The target is an MmcQ-like protein from Alteromonadales.

Target sequence: MMEFENLKKYILSKPESTLEFPFGEDTSVFKVKNKMFALVGERNNLMMMNLKCDPDEGAALRDIYPAITEGYHMDKKHWISIYFDSSVPENEVLRLIDNSYMLVVSKMTKKDQESILIKI

Starting minibinder: MNKELIELLSRIFEAMAKIDDEDIKDLAQFAKGFLKEKFKGIVSPEEVDELIDELVKEVNEYKKSQ

In silico complex, binder last:
């Protein structure tokens, strides 16, 4: 079972990722070069995470996993929410974090992308 | 205005001022949902929408002056 401290550690292991609390300490907002890619909080006594996701992949994931929904308080087309009820395999969660991070990085300038990719 | 709300609006402004302009929309959408739930029965959903819309306007003006 994935705990918040292990999740936070994994997300922060991404090059140039940072953590902020614009909504108070109960909501963690993760950015890379000032672009959001992950948000971790709690809903209905479950840890939940919002991630950027390709719209077609997001639709497929929601068909496969009941614990994956449209983005909670986010644009429903480009964000998903993952609820940590143990039904989504840990390796899927990590892959989806990586995908969100890379979606954000892919929209950056070539200079910024090269800076980040050298560190990967 | 509620003191905790004022403090949160200040934090949200600072976060918006630091992020790329394209991402302000996403942060604003989340802020609206978050504040509507947190201040349910204290501040109307319409007032929350207005507060965040004005905050975005202020952030955009601040960024233009930089």

All structures and outcomes here are computational predictions, and none has been tested experimentally.

## Round 1: F30M

Relative to the starting design, F30M leaves the predicted interaction about as strong. In the binder's second helix, Phe30 contacts target Phe23, Thr27, Leu39, His73 and Met74, and hydrogen-bonds backbone to backbone with His73. Methionine loses Thr27 and His73 but reaches target Met36, so a flexible hydrophobic chain may fill this site adequately. The starting design remains the running best.

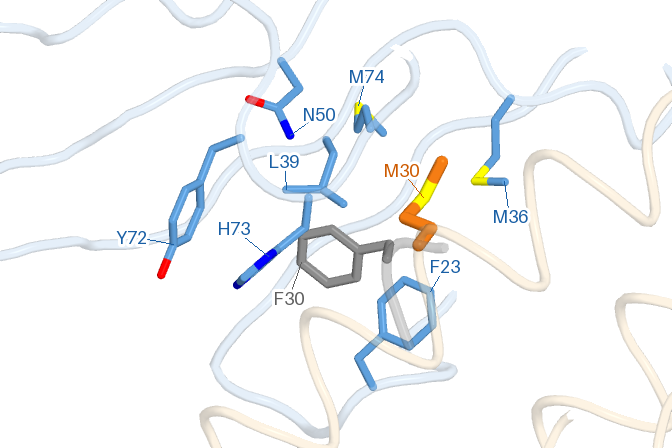
F30M near target Phe23, Met36, Leu39 and Met74, with the old side chain gray, the new one orange and target residues blue. Dashes in these pictures mark polar contacts in a single prediction; the text follows the consensus of the predictions, so the two can differ.

## Round 2: I12L

Should I12L be adopted, the target is expected to be held about as tightly. Ile12, in the binder's first helix, rests against target Phe23. Leucine keeps that contact and adds target Pro22, apparently serving just as well with its similar size and hydrophobicity. Ile12 stays.

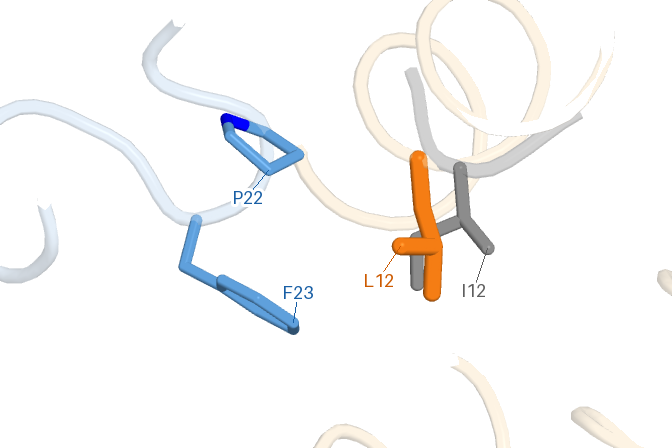
I12L beside target Pro22 and Phe23.

## Round 3: D23L+F30R

The D23L+F30R change seems to hurt predicted binding badly. In the second helix, leucine replaces an aspartate that forms a salt bridge with target Lys52, while arginine brings charge to Phe30's largely hydrophobic site. Either could be damaging, but the variant cannot be placed reliably on the target, and the effects cannot be separated. Both changes are dropped.

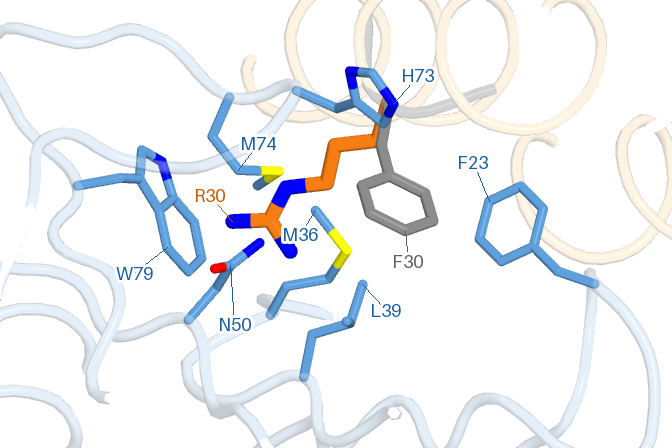
F30R laid onto the earlier design's pose, near target Phe23, Met36, Leu39 and Met74.

## Round 4: A15N

Relative to the running best, A15N makes the modelled interaction neither stronger nor weaker. Ala15, in the first helix, touches target Pro22. Asparagine does too, and adds a hydrogen bond to target Lys31. Losses elsewhere may offset this: binder Asp20 gives up its backbone hydrogen bond with target Asn34, and binder Asp23 its salt bridge with Lys52. The change is not kept.

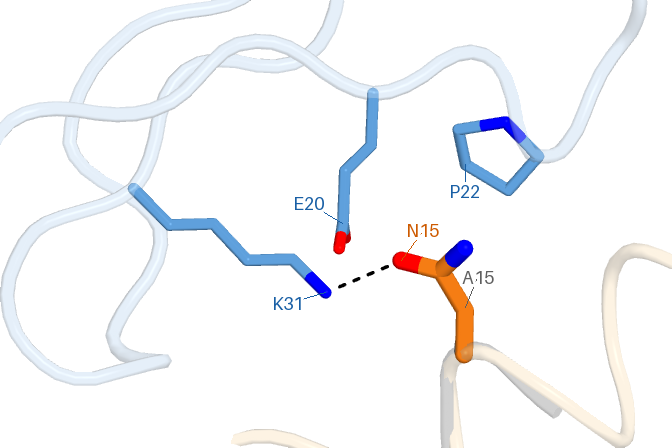
A15N with target Glu20, Pro22 and Lys31.

## Round 5: I12Y

With I12Y, the target is predicted to be held more weakly. Tyrosine reaches target Pro22 as well as Phe23, just as leucine does, but binder Leu8 loses Phe23 and binder Arg11 no longer rests on Pro22. The larger ring probably disturbs how its neighbors sit, so Ile12 stays.

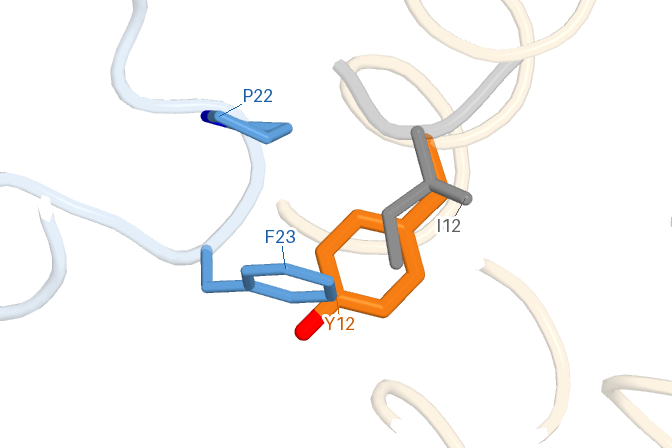
I12Y next to target Pro22 and Phe23.

## Round 6: D20E

The D20E change appears to hurt computed binding. Asp20, in the loop between the binder's helices, makes a backbone hydrogen bond with target Asn34 and a salt bridge with target Lys35. Glutamate still touches Lys35 but loses both polar interactions. Since the charge is unchanged, the extra length is the likely problem. Asp20 is retained.

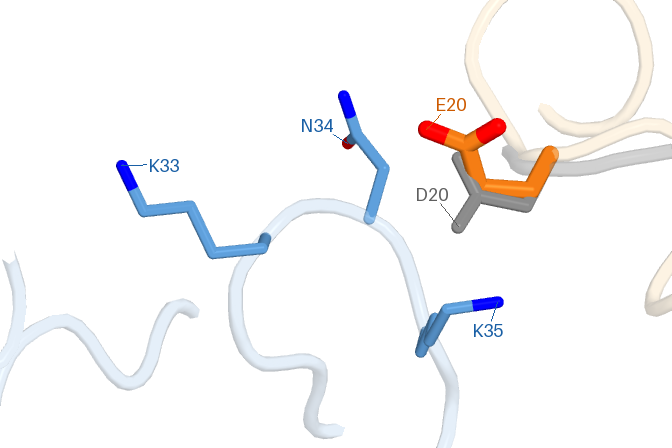
D20E near target Lys33, Asn34 and Lys35.

## Round 7: A15V

Relative to the running best, A15V makes the predicted interaction much stronger. Where alanine touches only target Pro22, valine also reaches target Glu20. Nearby, binder Ile12 gains target Pro22 and binder Lys18 gains target Lys31, although some contacts around the loop are lost. A compact hydrophobic branch plausibly seats the first helix better than either the smaller alanine or the polar asparagine. A15V joins the running best.

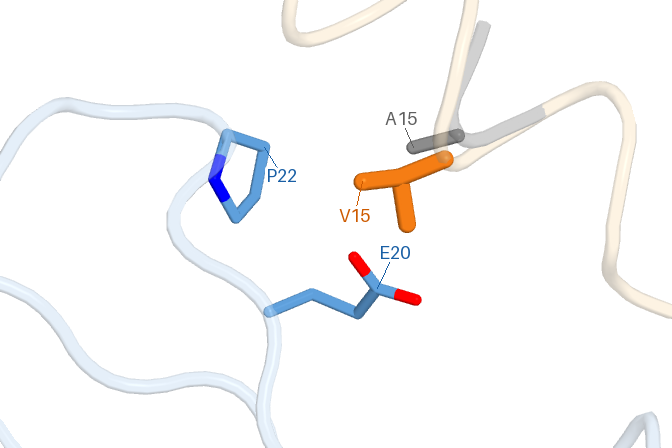
A15V beside target Glu20 and Pro22.

## Round 8: I6R

Should I6R be adopted, the predicted grip on the target stays about the same. Neither isoleucine nor arginine at this first-helix position makes a lasting target contact, which probably explains why such different chemistry matters so little. The change is not carried forward.

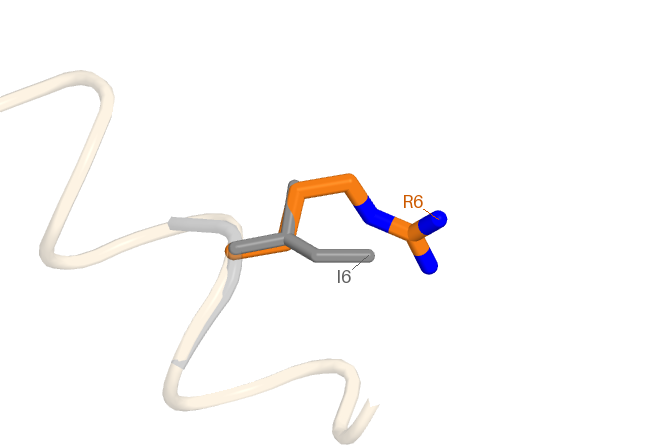
I6R, with no target residue close enough to draw.

## Round 9: D23R

The D23R change seems to hurt modelled binding severely. Binder Asp23 lies against target Lys35 and Met36, hydrogen-bonds to the Met36 backbone and pairs with Lys52. The arginine variant has no dependable placement, so its contacts are unknown. A long, positive side chain between these lysines would plausibly suffer both repulsion and crowding. It is discarded.

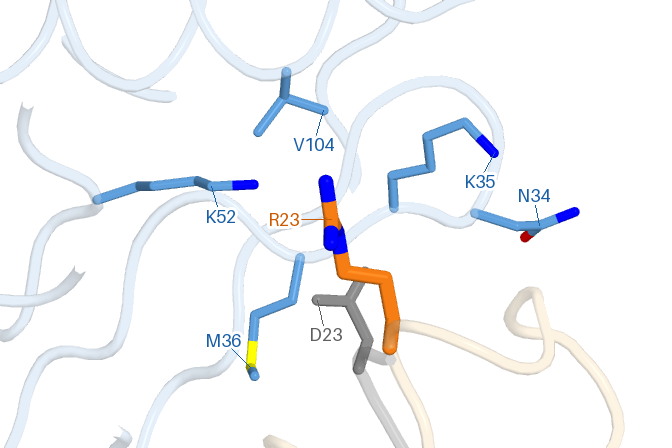
D23R among target Lys35, Met36 and Lys52.

## Round 10: F34I

Compared with the running best, F34I makes the computed interaction far weaker. Phe34, in the second helix, sits against target Phe23, whereas isoleucine only grazes that ring and target Tyr72 and His73. The binder's loop also loses its backbone hydrogen bond with target Asn34. Hydrophobicity alone seems insufficient here, and the ring's reach and flat face probably matter. Phe34 stays.

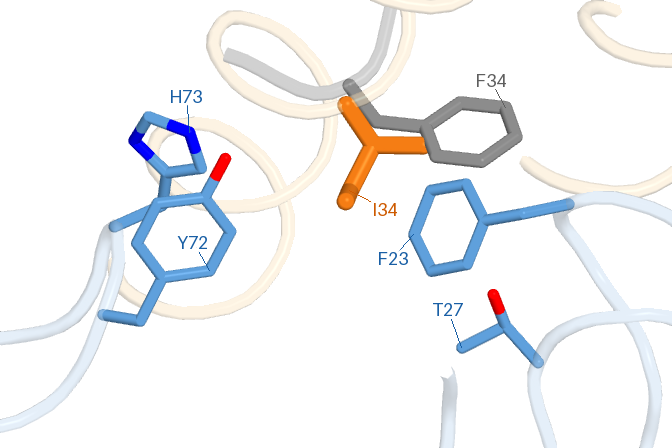
F34I with target Phe23, Tyr72 and His73.

## Round 11: L8H+D26M

With L8H+D26M, the target is expected to be held much more weakly. In the first helix, histidine keeps Leu8's contact with target Phe23 but is more polar. In the second, methionine still touches target Trp79 and adds Met74, but loses Asp26's hydrogen bond to Trp79. Also gone are the hydrogen bond from binder Arg11 to the target Phe21 backbone and the salt bridge from binder Asp23 to Lys52. Neither change can be blamed alone, and both are dropped.

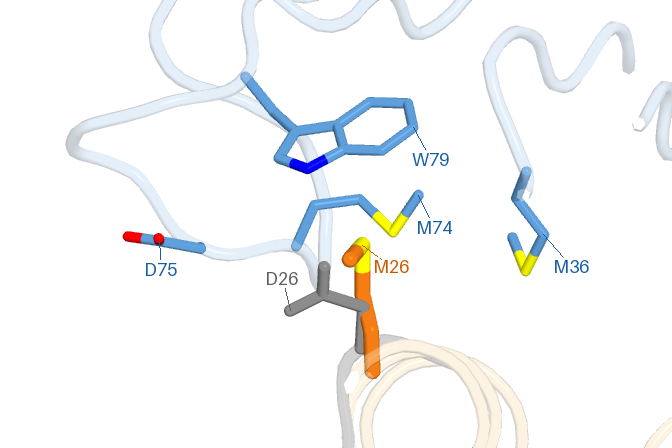
D26M near target Met36, Met74 and Trp79.

## Round 12: D26L

The D26L change seems to do little to predicted binding. Leucine trades the hydrogen bond to target Trp79 for contact with target Met36, while still lying against the tryptophan. Binder Asp23 switches its salt bridge from target Lys52 to Lys35, which binder Glu22 also engages. The hydrogen bond therefore looks replaceable, but with no net gain, Asp26 stays.

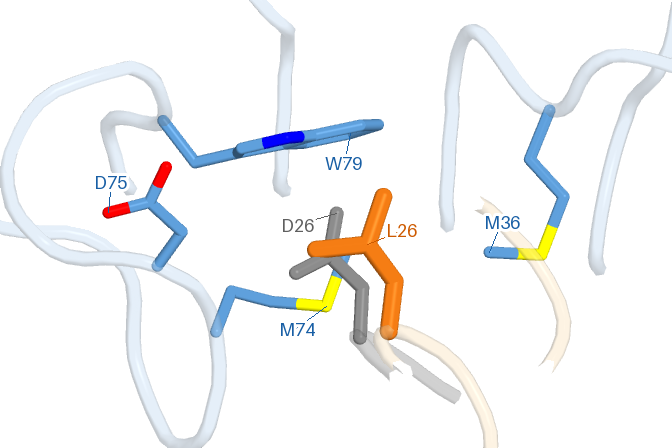
D26L alongside target Met36, Met74 and Trp79.

## Round 13: I19L+Q29R

Relative to the running best, I19L+Q29R strengthens the predicted interaction. In the loop, Ile19 touches target Asn34 and Met36, and leucine keeps only Met36. In the second helix, arginine preserves Gln29's contacts with target His73 and Met74, loses its hydrogen bond to the Met74 backbone and reaches target Asp75. A positive charge near that aspartate may help, though no salt bridge appears and neither change is tested alone. Both are carried forward.

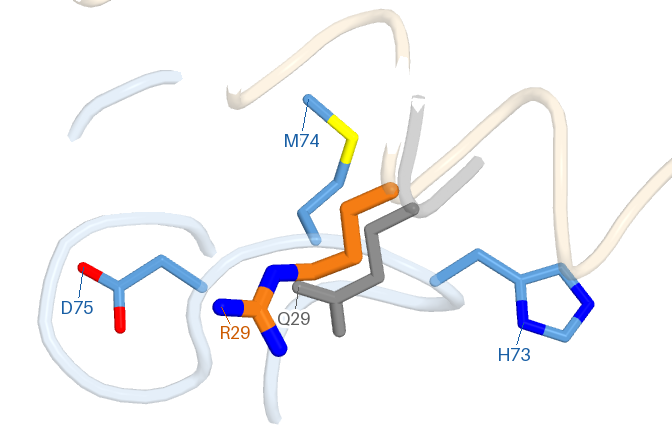
Q29R beside target His73, Met74 and Asp75.

## Round 14: D23S

Should D23S be adopted, the target is predicted to be held more tightly. Serine keeps the hydrogen bond to the target Met36 backbone and sheds aspartate's other contacts, including the salt bridge with Lys52. Binder Glu22 now pairs with target Lys52 and Lys107, while binder Leu19 shifts from target Met36 to Lys31. A small polar residue may satisfy the backbone while letting its neighbor engage the lysines. D23S enters the running best.

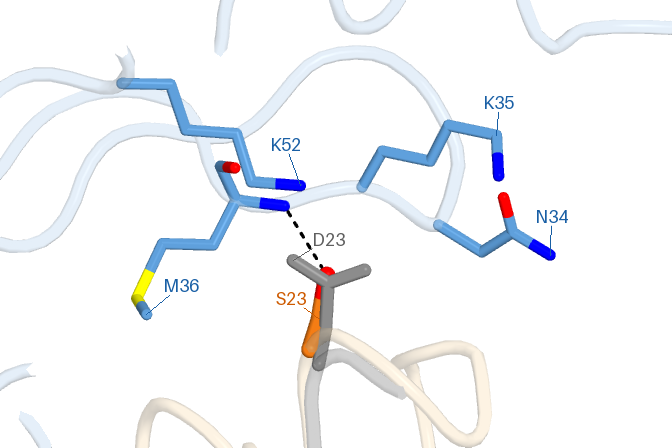
D23S with target Lys35, Met36 and Lys52.

## Round 15: D20T+F30L

The D20T+F30L change appears to hurt modelled binding. Threonine preserves the loop's backbone hydrogen bond with target Asn34 but cannot form the salt bridge with Lys35. Leucine keeps Phe30's backbone hydrogen bond to target His73, yet no longer nestles against that residue or Thr27. Poorer filling of this site is a plausible cause, although the threonine may contribute. Neither is kept.

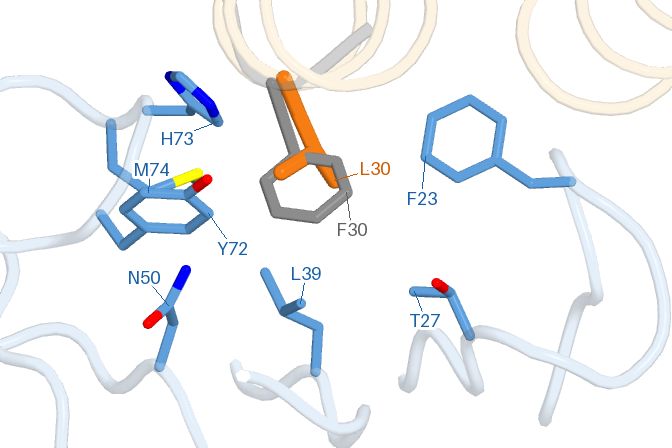
F30L among target Phe23, Thr27, Leu39, His73 and Met74.

## Round 16: D20N

Against the running best, D20N makes the computed interaction neither stronger nor weaker. Asparagine keeps the contact and backbone hydrogen bond with target Asn34. The salt bridge to target Lys35 disappears, as does binder Glu22's to target Lys107. Together with D20E, this suggests that fit matters more than charge at this loop position. Asp20 stays.

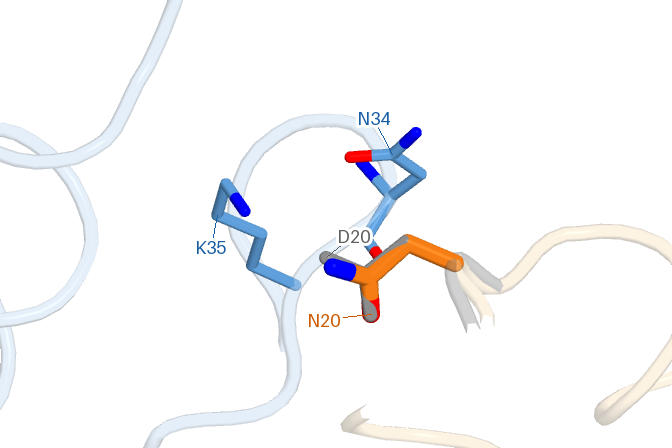
D20N next to target Asn34 and Lys35.

## The final design and its lessons

The best design overall carries A15V+I19L+D23S+Q29R. It is predicted to bind far better than the start, with a confidently modelled interface.

Final sequence: MNKELIELLSRIFEVMAKLDDESIKDLARFAKGFLKEKFKGIVSPEEVDELIDELVKEVNEYKKSQ

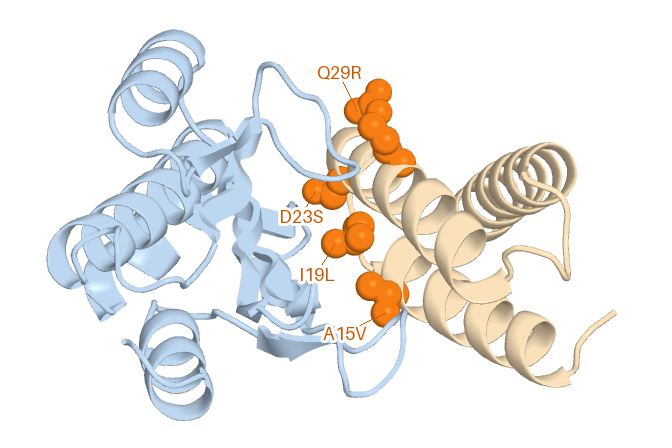
The final complex, with the target pale blue, the binder pale orange and the side chains changed by A15V+I19L+D23S+Q29R as orange spheres.

The predictions favor a hydrophobic face around target Pro22 and Phe23, built from binder Leu8, Ile12, Val15, Leu27, Phe30, Ala31 and Phe34. The clearest preferences are valine at 15 and the aromatic ring at 34. Position 12 accepts isoleucine or leucine, and position 30 phenylalanine or methionine.

Around that core, they favor short polar binder residues where hydrogen bonds form with the target's backbone: aspartate or asparagine at 20, and serine at 23, with Glu22 serving the nearby target lysines. Binder position 26 can meet target Trp79 with aspartate or leucine. Leu19 and Arg29 are supported only as a pair.

On the binder, the predictions argue against tyrosine's bulk at 12, glutamate's length at 20, arginine at 23 and isoleucine in place of the ring at 34. D23L+F30R, L8H+D26M and D20T+F30L are also disfavored, though only as combinations.